# Side-chain substitutions in an antibody Fv against an AsnC/Lrp domain protein

The target was the transcription regulator AsnC/Lrp ligand binding domain-containing protein from the DPANN group.

Target sequence: MQMYAMIGVRQTKLKSVLSMIKQLKFIKNVNTVYGEYDIVAELNTRNNDASNSLLKQIRETDGVNTIKTFVVSDAINEKNSIFS

Starting Fv, with its heavy chain (HC) and light chain (LC) each numbered sequentially: VH: DVQLQESGPSLVKPSQTLSLTCSVTGDSITSGYWSWIRKFPGNRLEYMGYVPRGESAYYNPSLKSRISITRDTSKNQYYLDLNSVTTEDTATYYCANEALQYWGQGTLVTVSA VL: DIVLTQSPATLSVTPGNSVSLSCRASQSVFNFLHWYQQKSHESPRLLIKYASTRASGIPSRFRGRGRGTRFRLSINSVETEDFGMYFCQQAYLKIDTFGGGTKLEIK

All structures and binding outcomes here were predicted by computation, and none came from an experiment.

## Around target K25, R46 and D49

In round 1, introducing HC Y33→T + LC D96→Y gave much looser predicted binding, and the starting design was retained. HC Y33, in CDR-H1, had rested against target K25 and F26 and hydrogen-bonded to the backbone of target N44. LC D96, in CDR-L3, had formed a salt bridge with the same lysine. The variant could not be placed reliably on the target. Removing both a ring and a countercharge from that lysine was a plausible cause, though the two effects could not be separated.

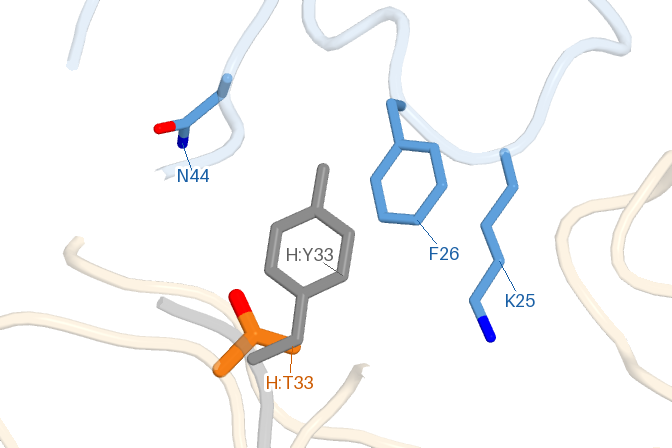
HC Y33→T overlaid on the earlier design's pose, with the old side chain gray, the new one orange, and target K25, F26 and N44 blue. These views use one predicted model apiece and draw its polar contacts as dashes; only those that persist from model to model count as bonds in the text.

In round 2, given LC K49→H, predicted binding dropped sharply, and the substitution was discarded. This framework lysine had made a salt bridge with target D49, and no dependable complex emerged without it. Histidine is shorter and mostly uncharged at neutral pH, so it probably could not sustain the pairing.

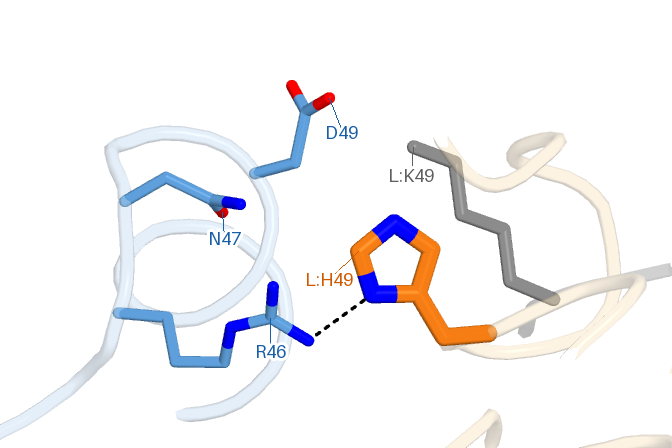
LC K49→H with target R46, N47 and D49.

In round 3, HC R53→S seemed favorable to modelled binding and entered the best design so far. The CDR-H2 arginine had only grazed target Q2, K28 and N44, whereas the serine hydrogen-bonded to target N44 through its own backbone. Such a bond does not require serine, so the benefit may have come from removing a bulky positive side chain near target K28.

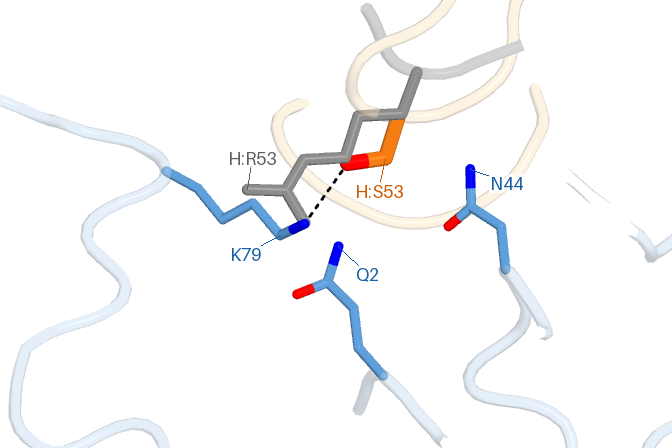
HC R53→S with target Q2, N44 and K79.

In round 4, the HC G32→D + LC D96→S substitutions greatly reduced predicted affinity and were dropped. The CDR-H1 glycine had lain just within reach of target R46, and LC D96 had paired with target K25. No trustworthy binding arrangement was found. An acid near an arginine might look attractive, but replacing glycine can crowd or strain a loop, and the lysine lost its countercharge at the same time.

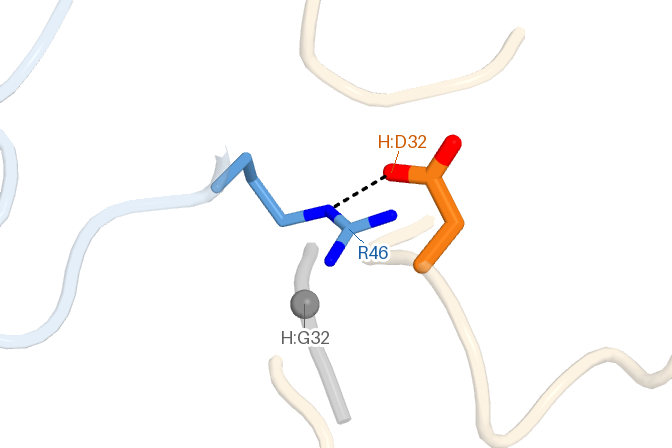
HC G32→D with target R46.

## The target helix around Q57 and the loops facing CDR-H1

In round 5, the binder carrying LC Y92→H was predicted to outperform the best design so far, and replaced it. Both residues, in CDR-L3, lay against target L24 and shared a backbone-to-backbone hydrogen bond with target K25. Histidine also touched and hydrogen-bonded to target Q57, while HC E98 lost its contact with target F26. The smaller polar ring may have suited the glutamine better, although tyrosine had also reached it in the starting model.

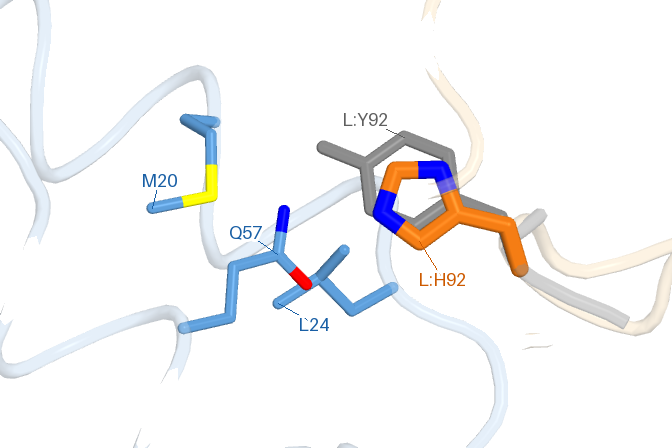
LC Y92→H with target M20, L24 and Q57.

In round 6, introducing HC D27→E + LC F30→D led to far looser computed binding, so neither was kept. HC D27 had formed a salt bridge with target R46, and LC F30, in CDR-L1, had covered target K56, Q57 and E60 on the helix. The variant's position was uncertain. Glutamate preserved the charge but altered its reach, while aspartate replaced a broad ring with an acid that target E60 might repel.

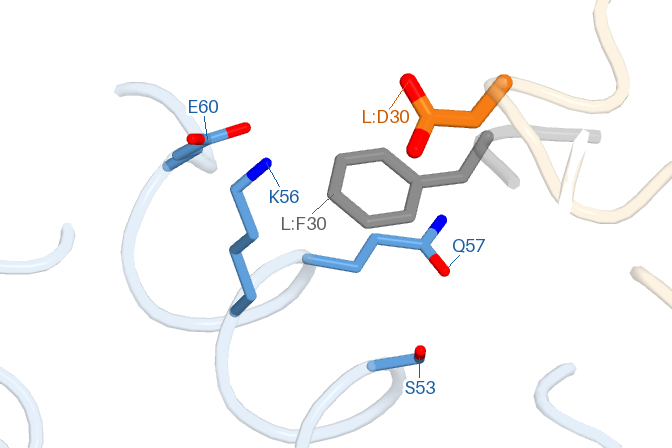
LC F30→D with target S53, K56, Q57 and E60.

In round 7, with HC S31→Q + LC F30→T, predicted binding fell steeply, and the pair was rejected. At HC 31, a hydrogen bond to target R46 gave way to simple packing. Threonine kept only target Q57 from the patch that phenylalanine had covered, suggesting it was too small to span that surface. Elsewhere, HC E98 regained target F26, but HC G54 lost its backbone hydrogen bond to target K28.

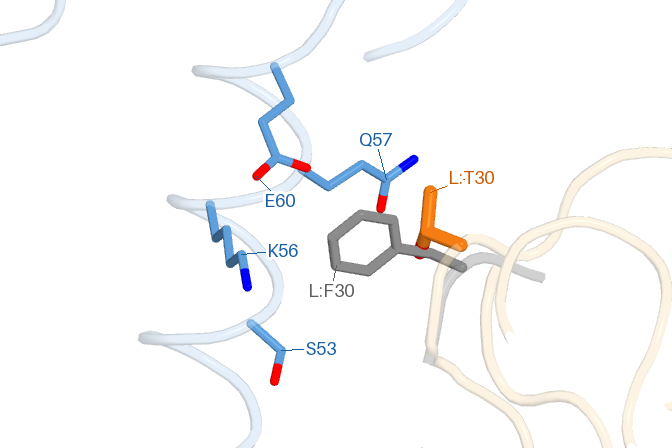
LC F30→T with target S53, K56, Q57 and E60.

In round 8, HC Y33→G + HC S53→R appeared highly unfavorable to modelled binding and was set aside. Glycine made no lasting contact where tyrosine had packed against target K25, F26 and N44 and bonded to the target backbone. The restored arginine kept the backbone bond to target N44, but HC G54 lost its bond to target K28 and LC F30 left target E60. The missing ring and the reversal of round 3 probably both contributed.

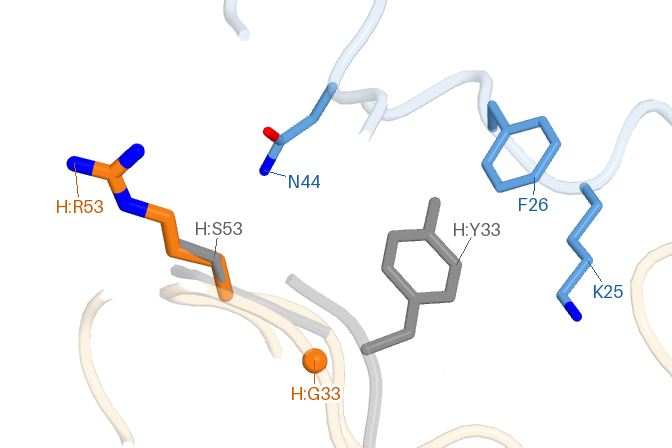
HC Y33→G + HC S53→R with target K25, F26 and N44.

In round 9, the HC Y33→D + LC A91→G substitutions cut predicted affinity severely and were not retained. Aspartate merely brushed target R46, replacing none of the tyrosine's contacts. LC 91 stayed at the margin of target K25 and F26 as either alanine or glycine. HC S31, S53 and G54 lost their hydrogen bonds to target R46, N44 and K28, respectively, suggesting a wider loosening of the HC loops.

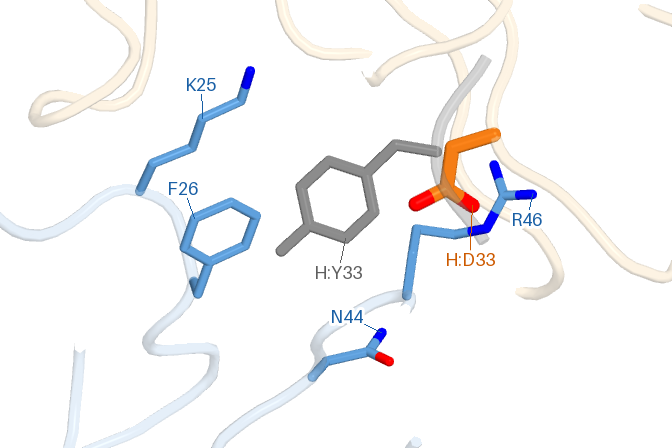
HC Y33→D with target K25, F26, N44 and R46.

In round 10, the binder carrying HC S31→L + LC F32→R surpassed the best design so far in predicted binding, and both substitutions were carried forward. Leucine lay against target R46 in place of serine's hydrogen bond. In CDR-L1, phenylalanine had packed against target F26, S53 and L54, whereas arginine hydrogen-bonded to target Q57 and to both the side chain and backbone of target S53.

HC E98 recovered its contact with target F26, while HC Y33 lost its bond to the target K25 backbone and LC H92 lost its packing with target L24 and its bond to target Q57. Arginine's long reach and multiple donors plausibly suited the polar helix face, but neither substitution was tested alone.

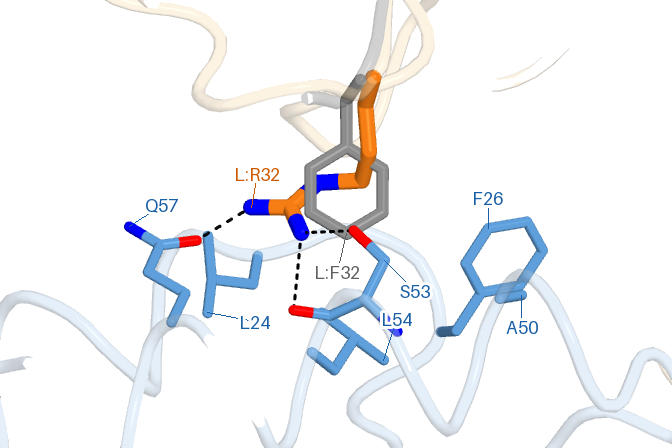
LC F32→R with target L24, F26, A50, S53, L54 and Q57.

In round 11, introducing HC L31→K + LC F30→I produced much weaker predicted binding, and the pair was discarded. Leucine had contacted target R46 and phenylalanine target K56 and Q57, but their replacements yielded no reliable complex. Lysine may have repelled the arginine, and branched isoleucine may have fitted the helix less well than a flat ring.

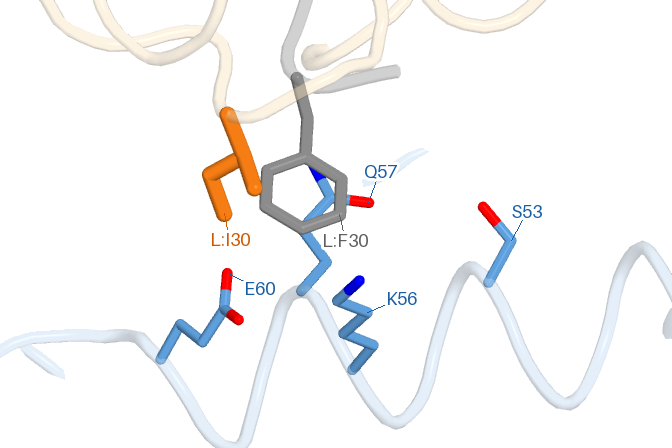
LC F30→I with target S53, K56, Q57 and E60.

## The target backbone and the surroundings of target S53

In round 12, given LC Y50→F, computed binding dropped a long way, so tyrosine stayed. This CDR-L2 residue had lain across target D49, A50 and S53 and hydrogen-bonded to the backbone of target A50. The variant could not be positioned with confidence. Because phenylalanine lacks only the hydroxyl, that hydrogen bond was the likely loss.

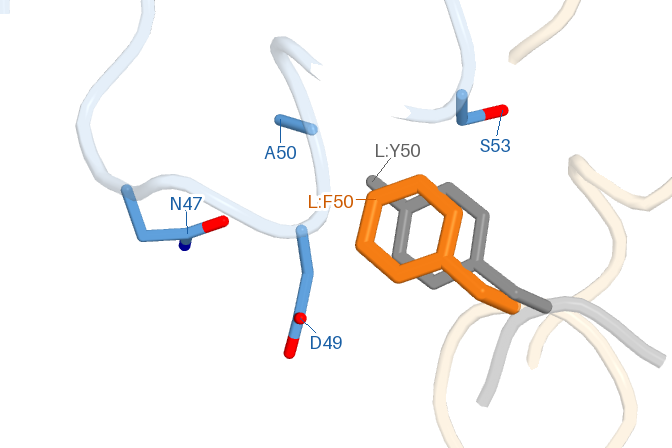
LC Y50→F with target N47, D49, A50 and S53.

In round 13, HC Y33→R seemed strongly unfavorable to predicted binding and was rejected. Tyrosine had fitted against target K25, F26 and N44 and bonded to the backbone of the last, while arginine gave no credible arrangement. This single substitution isolated the position's importance. Arginine probably could not reproduce the ring's fit, and would have brought positive charge near target K25.

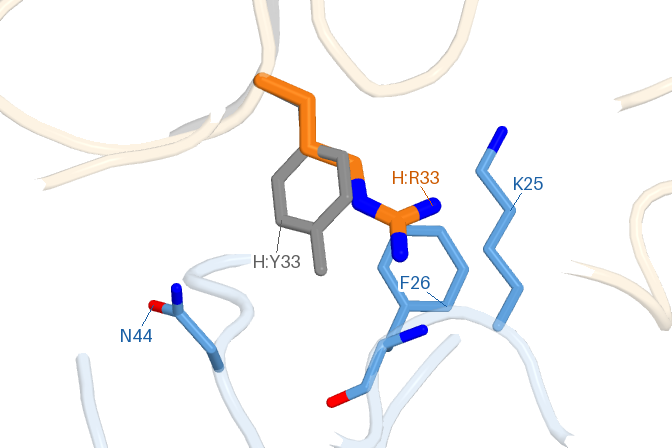
HC Y33→R overlaid on the earlier design's pose, with target K25, F26 and N44.

In round 14, the LC N31→F substitution reduced predicted affinity and was not kept. The CDR-L1 asparagine had hydrogen-bonded to target S53, whereas phenylalanine leaned against target S53 and K56. The added packing apparently did not repay the loss of a polar partner for the serine.

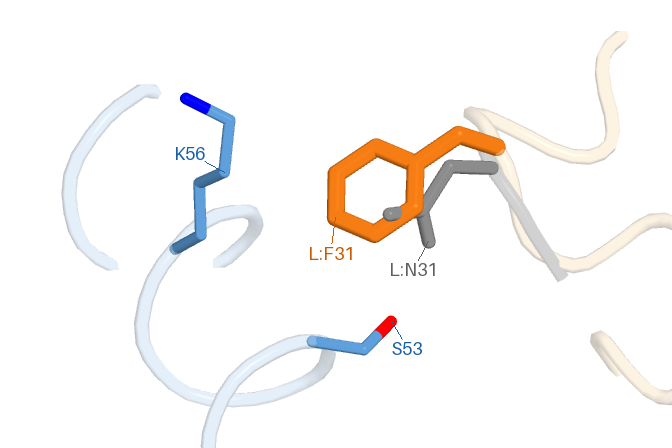
LC N31→F with target S53 and K56.

In round 15, the binder carrying LC R32→F + LC K94→E fell far short of the best design so far in modelled binding and was dropped. The arginine had bonded to target S53 and Q57. The CDR-L3 lysine had rested on target L24 and bonded to the backbone of target L24 and I27. The new contacts could not be determined. Since earlier designs had accommodated LC F32, the likelier problem was glutamate, which cannot donate hydrogen bonds to backbone carbonyls when charged.

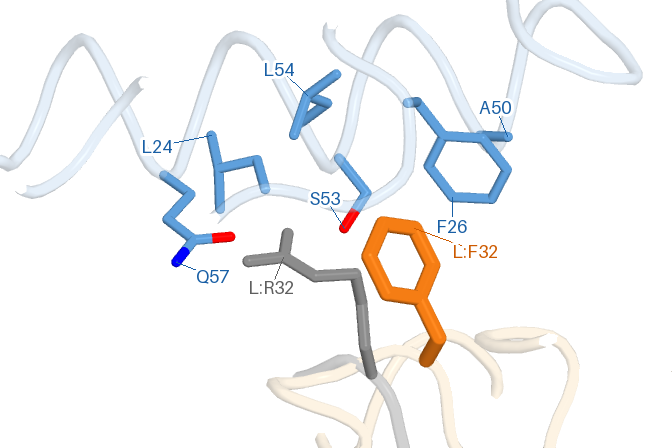
LC R32→F with target L24, F26, A50, S53, L54 and Q57.

In round 16, introducing LC K94→G gave far looser predicted binding, so lysine remained. No dependable complex was obtained. Glycine had no side chain to lie along target L24 or reach the backbone of target L24 and I27, and it may also have made the loop more flexible. This supported the reading of round 15.

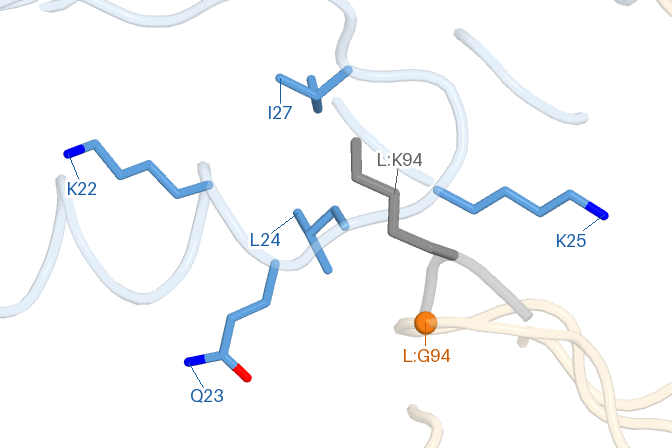
LC K94→G overlaid on the earlier design's pose, with target K22, Q23, L24, K25 and I27.

## The whole interface

The best design overall carried HC S31→L + HC R53→S + LC F32→R + LC Y92→H. It was predicted to bind far better than the start, with a confidently modelled interface.

Final sequence: VH: DVQLQESGPSLVKPSQTLSLTCSVTGDSITLGYWSWIRKFPGNRLEYMGYVPSGESAYYNPSLKSRISITRDTSKNQYYLDLNSVTTEDTATYYCANEALQYWGQGTLVTVSA VL: DIVLTQSPATLSVTPGNSVSLSCRASQSVFNRLHWYQQKSHESPRLLIKYASTRASGIPSRFRGRGRGTRFRLSINSVETEDFGMYFCQQAHLKIDTFGGGTKLEIK

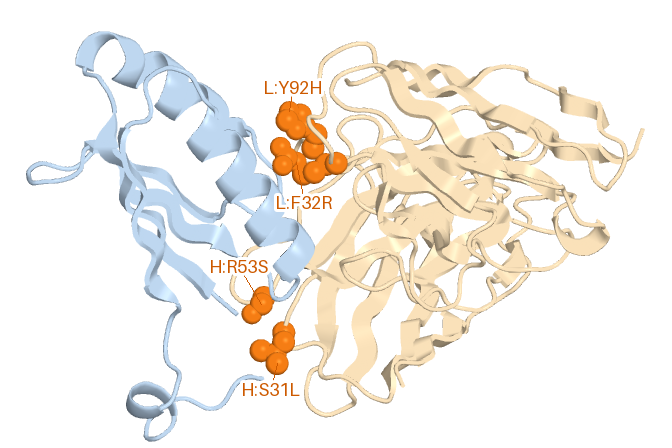
The final complex, with the target pale blue, the binder pale orange, and side chains that differ from the start as orange spheres.

The predictions favored keeping tyrosines at HC 33 and LC 50, which combined packing with bonds to the target backbone, and lysines at LC 49 and LC 94, which served target D49 and the backbone of target L24 and I27, respectively. Single substitutions also supported a small serine at HC 53, histidine at LC 92 and a polar asparagine at LC 31.

Evidence from paired substitutions was less direct. It favored an aromatic ring at LC 30 and arginine at LC 32 against the target helix, an acid at LC 96 for target K25, and HC D27 and L31 beside target R46. The predictions argued against shrinking the contact rings at HC 33 and LC 30, removing salt bridges, placing like charges together, and giving up the hydrogen bonds of LC 31 or LC 50 for packing alone.